Designing a minibinder against an Acinetobacter DNA-binding protein

The binder covers a mixed surface on this Acinetobacter DNA-binding protein: a loop carrying histidine, glutamate and prolines, a helix presenting threonine and arginine beside greasy side chains, and a patch of leucines and valines near the C-terminus. The binder itself has 83 residues in three helices. All structures and changes in binding described here are computed, not measured.

Target sequence: MSACLIKVSEFIKRVYGEHEATPPTRQTIVRQCRLGLIPAEQKGKLWYIKWNIYQKQTGDDLVDKVLGS

Starting binder: SDEEIRQFPNMSRAEKERLFQRLRAENARLYAEDGRLDVALDAAQEAGDSEEAARLTAAITRIYFETQENHRKIVVLSALLSQ

Folding the sequences together gives this model.
């Protein structure tokens, strides 16, 4: 299960990396988790994103097709 | 939108660069607004103002989906501009 959970800081790095001039803050991502917009679970005071579920939900054939082949 | 993204390869490099920078600036603005809404939502919840809290949650949700759509475009444009 730990391989499926990532920290908010790692999520920001993976998703937004170098693409956004000012990526969303940790607080923004935590709020999104609290609101149920991102698949996540809370362990104590900290939030962790369910990375495999997030990728499945946001997998984007159009983006892949434009970039590939 | 899907249709919009399908047209990206047909755009000139200059057009792609302009759109890329515009979308990044828009998302930066939206994330700043989201931060202000987060503060306001905390205050509304503390005050027990459930109607205001619901309004702010809806606004935050709209920003999420708008920034998600912009991000999709940014990722595609970044990759095309790297070619």
């Amino acid at each position: 299960m730990s391989a499926c959970l990532i920290k908010v800081s790692e999520f920001i790095k993976r998703v937004y990396g170098e693409h956004e001039a000012t990526p969303p803050t940790r607080q923004t991502i935590v709020r999104q988790c609290r609101l149920g917009l991102i698949p996540a679970e809370q362990k104590g005071k900290l939030w962790y994103i369910k990375w495999n579920i997030y990728q499945k939900q946001t997998g984007d054939d159009l983006v892949d097709k434009v970039l590939g082949s | 939108s899907d249709e919009e993204i399908r047209q990206f390869p047909n755009m000139s490099r200059a057009e792609k660069e302009r759109l890329f920078q515009r979308l990044r600036a828009e998302n930066a603005r939206l994330y700043a607004e989201d931060g202000r809404l987060d503060v306001a939502l905390d205050a509304a919840q503390e005050a027990g103002d459930s109607e205001e809290a619901a309004r702010l949650t809806a606004a935050i949700t709209r920003i999420y989906f708008e920034t998600q759509e912009n991000h999709r475009k940014i990722v595609v444009l970044s990759a095309l501009l790297s070619q």

Each candidate mutates the template, meaning the best design so far. Residues belong to the binder unless labelled as the target's.

1. I5V shortens a side chain resting on target L62, and I74L reshapes one against target H19. For this variant, the interface is predicted to bind worse. V5 keeps its contact, while L74 only grazes target H19 and E20. These small shifts do not clearly explain the decline, and neither mutation is kept.

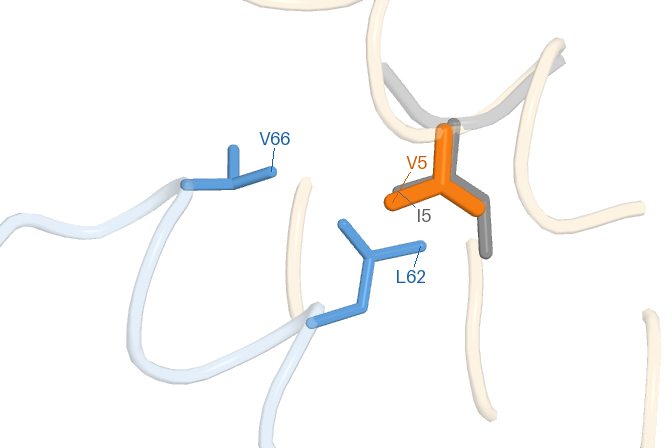
I5V beside target L62 and V66, with the old side chain gray, the new one orange and target residues blue. These views use one predicted model apiece and draw its polar contacts as dashes; some don't hold up in repeat predictions, and the text doesn't count them.

2. R24Y replaces an arginine that hydrogen-bonds to the target's H19 backbone and touches its A21; D38E lengthens an acid paired with target R31. Against the target, this form is expected to perform worse than the template. Y24 lies against target E20 and A21, and E38 loses the salt bridge. A bulky ring may suit the loop's edge poorly, though the mutations are not separated.

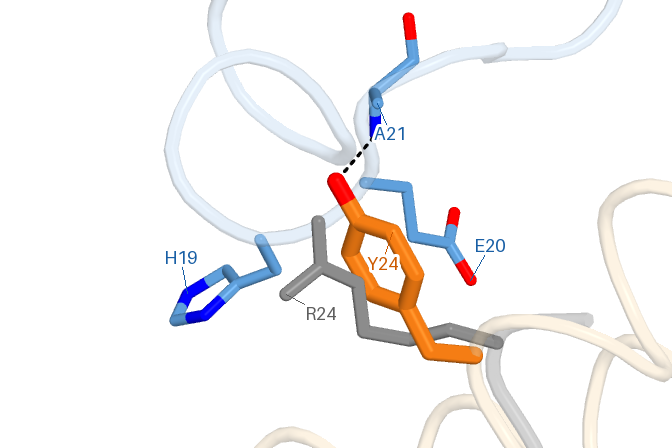
R24Y near target H19, E20 and A21.

3. Y31H, Q68W and H71M come together. Y31 covers target P23 and P24, Q68 skims target Y16 and Y54, and H71 hydrogen-bonds to target E20 and the target's V15 backbone. Basically, the trio pushes predicted binding downward. H31 bonds to target E20, W68 hardly reaches the target, and M71 packs without histidine's hydrogen bonds, which is one plausible cost.

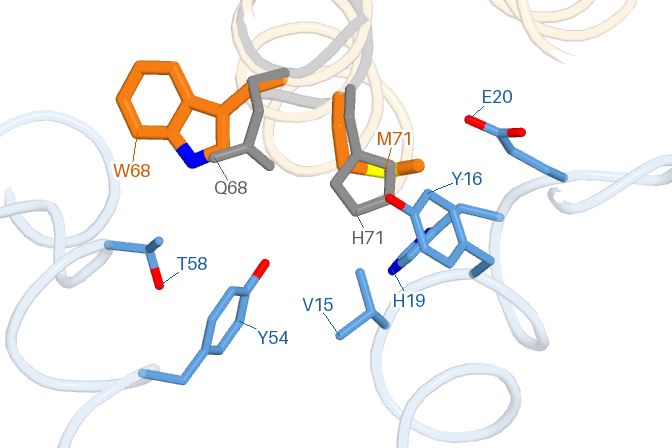
H71M and Q68W with target V15, Y16, H19, E20, Y54 and T58.

4. R24W, A28S and Y31H all face the target's loop, where the old residues meet its H19 and A21, brush its T22 and cover its prolines, respectively. The set appears to impair modelled binding. Yet S28 and H31 gain hydrogen bonds to target T22 and E20, and W24 leans on target E20 and A21. Such bonds may not repay the cost of stripping water from polar groups.

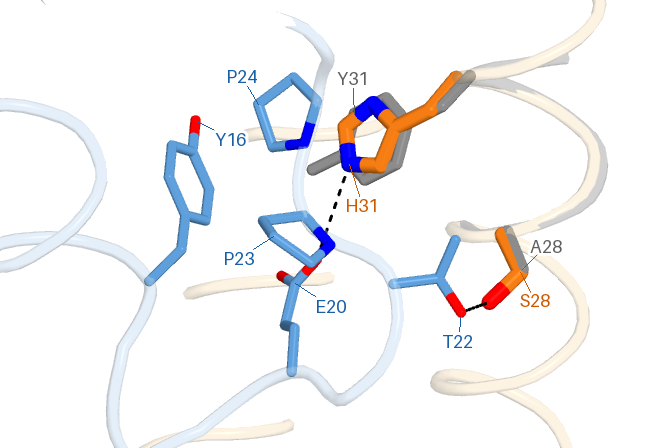
Y31H and A28S near target E20, T22, P23 and P24.

5. R24V removes the arginine bonded to the target's H19 backbone, and I60L alters a contact with target L35. For this variant, the interface is predicted to bind no differently, so the template stays. Both new side chains merely brush their partners, suggesting that neither original contact is essential.

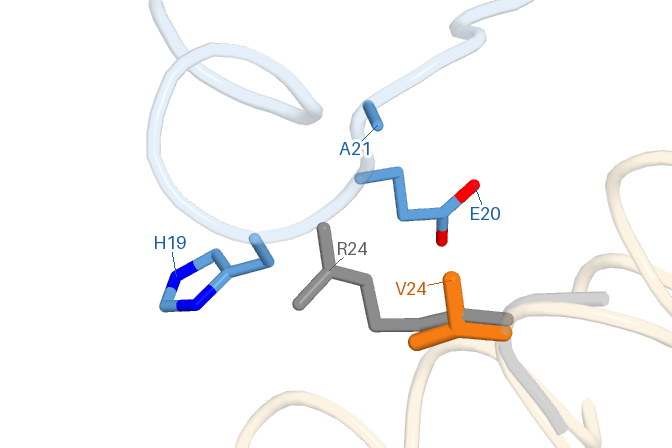
R24V beside target H19, E20 and A21.

6. Y31K takes the ring off target P23 and P24, while R72H replaces the salt-bridge partner of target D60. This form is computed to perform far worse than the template. K31 meets the target's T22 and P23 backbone, H72 touches target L62, and L41 and D42 let go of target R31. Losing both ring packing and charge pairs probably contributes.

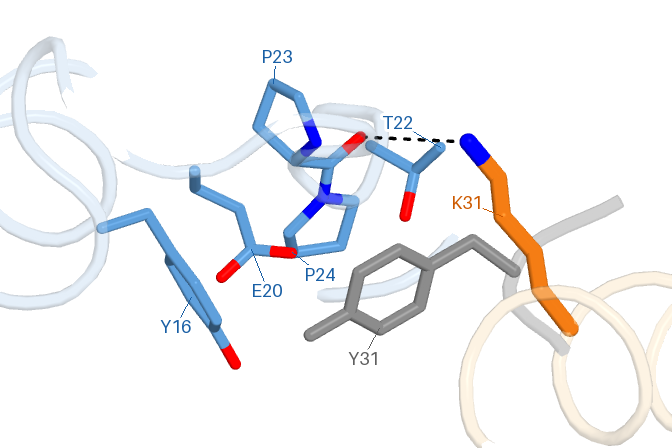
Y31K near target T22, P23 and P24.

7. L30K changes a residue with no lasting target contact, and Y31F removes the hydroxyl from the ring over the target's prolines. Basically, the pair pushes predicted binding upward, and this candidate becomes the template. F31 nestles against target Y16 and E20 as well as both prolines. A wholly nonpolar ring seems to fit better here, although K30, still out of contact, could help indirectly.

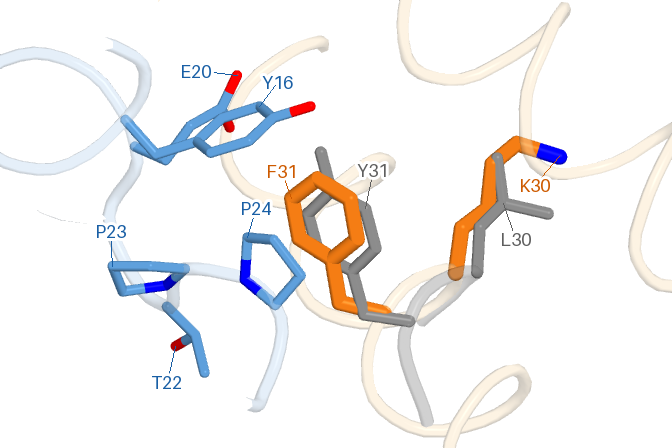
Y31F and L30K with target Y16, E20, P23 and P24.

8. P9I, A28Q and I74L alter residues that respectively rest on target V66, graze target T22 and lie against target H19. Together they appear to impair computed binding. Q28 settles on target T22, but I9 and L74 make only faint contact, and D2 and R6 leave target L62. Replacing proline may shift the first helix; I74L is also shared with candidate 1.

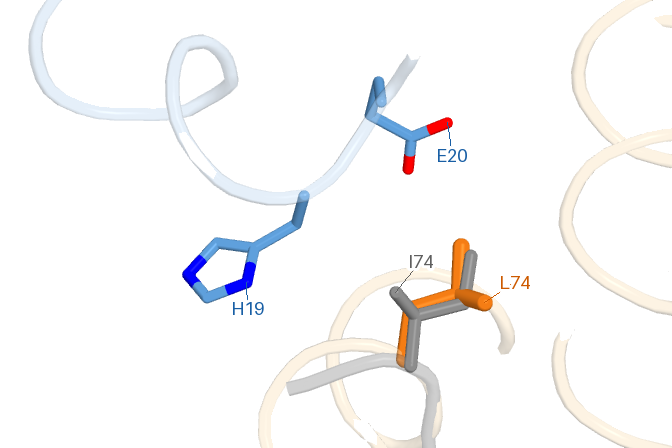
I74L beside target H19 and E20.

9. R24Q changes the hydrogen-bond donor to the target's H19 backbone. Y64W enlarges a ring that touches target Q32 and L37 and bonds to the latter's backbone. Against the target, this form is predicted to perform far worse than the template. Q24 keeps its bond; W64 loses its own but spreads onto target T28, I29 and I38, while D34 now hydrogen-bonds to target T28. Perhaps the large ring and the acid are poor neighbours there.

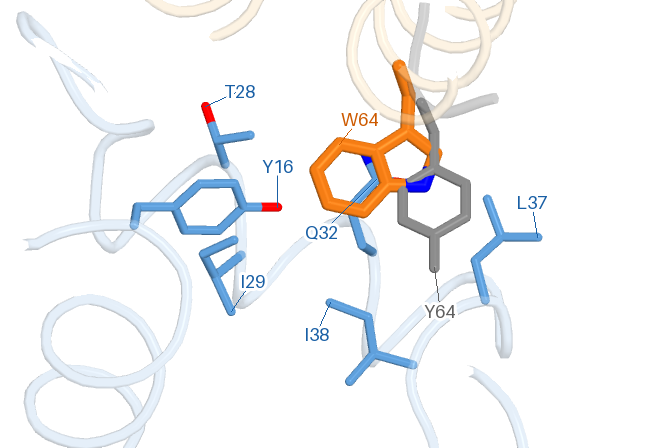
Y64W among target T28, I29, Q32, L37 and I38.

10. R24Q, at the contact with the target's H19 backbone, is paired with D38S, which removes an acid bonded to target T28 and R31. The pair appears to have no effect on predicted binding, and the template stands. Q24 switches to the target's A21 backbone, and S38 scarcely reaches target R31. That salt bridge seems dispensable, possibly because D42 supplies another.

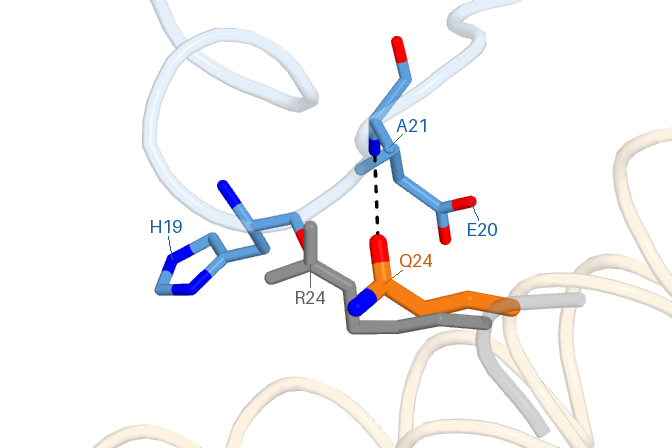
R24Q near target H19, E20 and A21.

11. R24Q, D34L and Y64W replace residues that contact the target's H19 backbone, its T28, and its Q32 and L37, respectively. For this variant, the interface is predicted to bind better, and all three mutations enter the template. Q24 retains the backbone bond, L34 sits on target T28, and W64 covers target I29, Q32, L37 and I38. Only D34L separates this candidate from candidate 9, so it makes the difference in this background. Leucine probably completes a greasy patch where a charge would be costly to bury.

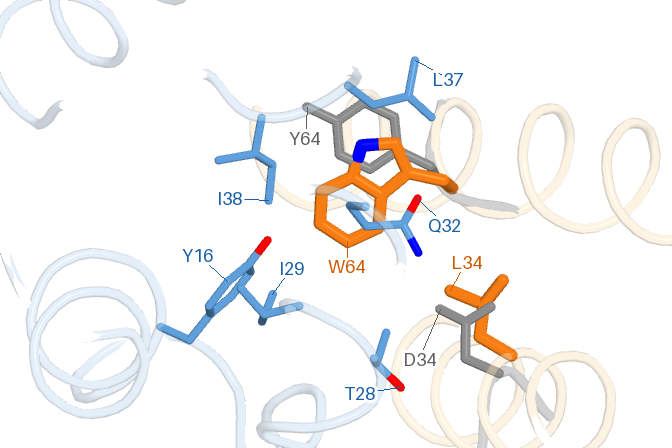
Y64W and D34L with target T28, I29, Q32, L37 and I38.

12. M11L, in a loop, and A59E, in the third helix, change residues lacking any stable target contact. This form is expected to perform on a par with the template and is not adopted. Neither new side chain engages the target, which likely explains the tie.

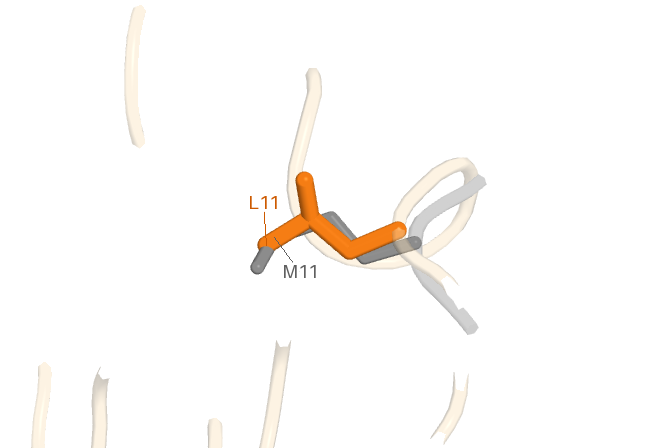
M11L, with no target residue near enough to draw.

13. D38S removes a salt bridge to target R31, and S82K changes a residue outside the interface. Basically, predicted binding moves nowhere, and the template is unchanged. S38 now hydrogen-bonds to target R31, while K82 just brushes target E18. Hydrogen bonding may stand in for the charge pair, though candidate 10 tolerates serine without it.

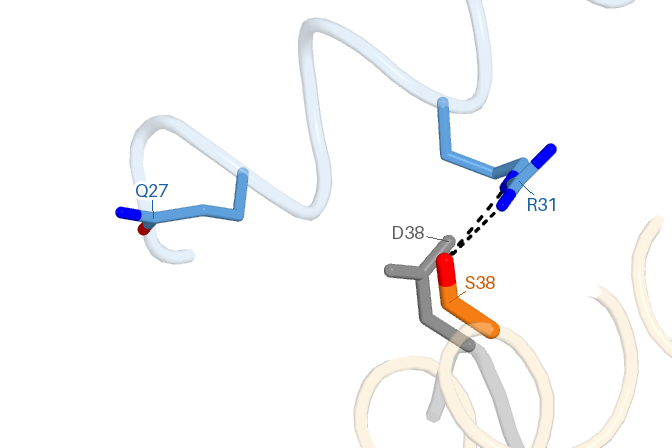
D38S beside target Q27 and R31.

14. Q24K and S78A both border target H19, whose backbone Q24 bonds to and which S78 touches lightly. They appear to leave modelled binding unchanged and are not kept. A78 presses against that histidine, but K24 loses the bond, and H71 and V75 lose contact with it. Gains and losses may cancel.

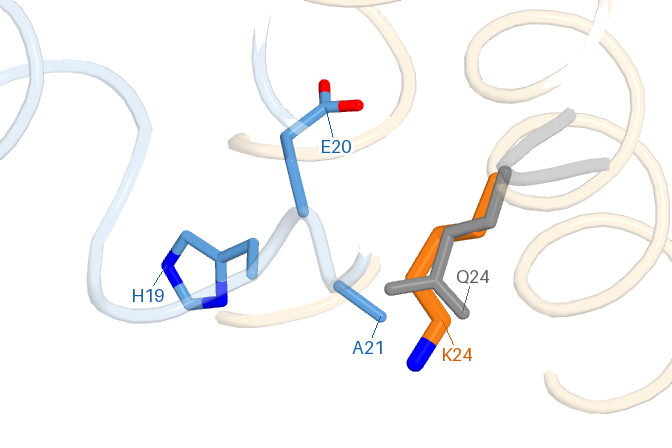
Q24K near target H19, E20 and A21.

15. F31W enlarges the ring on target E20, P23 and P24, and T61L alters a contact with target L37. For this variant, the interface is computed to bind no differently, so the template holds. W31 additionally reaches target Y16 and T22, and L61 stays on target L37. Phenylalanine may already supply the useful packing.

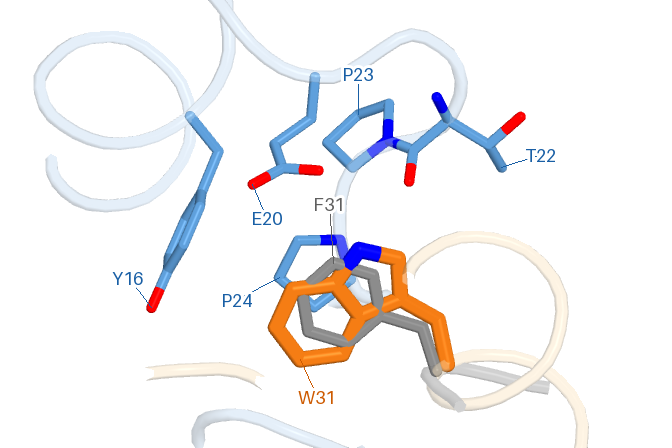
F31W among target Y16, E20, T22, P23 and P24.

16. F20L and I74S shrink residues that respectively skim and rest against target H19. Against the target, this form is predicted to match the template, and it is set aside. L20 makes no lasting contact, and S74 only grazes target H19 and E20. Close packing at position 74 therefore seems optional.

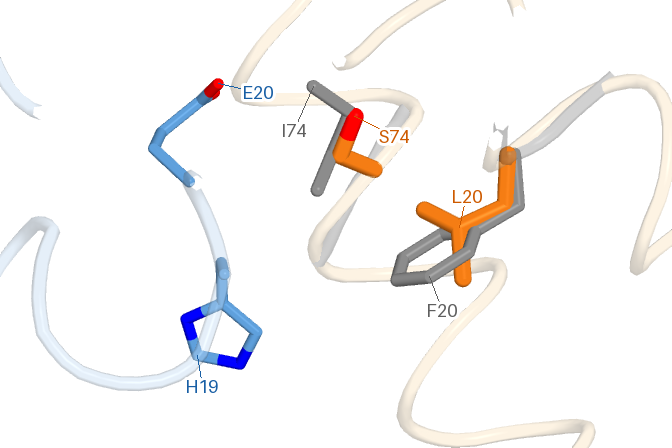
I74S and F20L with target H19 and E20.

The best design overall is candidate 11, carrying R24Q, L30K, Y31F, D34L and Y64W. It is predicted to bind far better than the starting binder, with a confidently modelled interface.

Final binder: SDEEIRQFPNMSRAEKERLFQRLQAENARKFAELGRLDVALDAAQEAGDSEEAARLTAAITRIWFETQENHRKIVVLSALLSQ

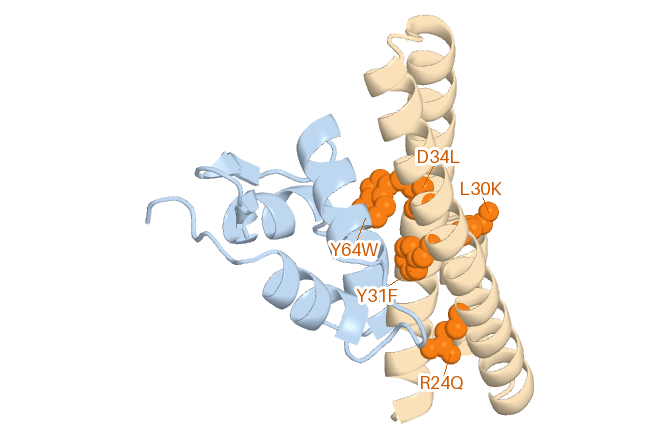
The final complex, with the target pale blue, the binder pale orange and side chains that differ from the start as orange spheres.

For this target, the predictions favor a nonpolar aromatic ring at binder position 31, over target P23 and P24, with phenylalanine being enough. They also favor leucine at 34, on target T28, alongside tryptophan at 64, on target I29, Q32, L37 and I38. Around these, the best design keeps H71 hydrogen-bonded to target V15 and E20, R72 paired with target D60, acids facing target R31, and nonpolar contacts along target L62, V63, V66 and L67, although no candidate isolates their value. Positions 38 and 74 tolerate serine, and 24 accepts several non-aromatic side chains.

The predictions most clearly disfavor W64 while D34 remains. Less certainly, because the mutations come in groups, they disfavor histidine or lysine at 31, large rings at 24, leucine at 74, and replacing H71 or R72.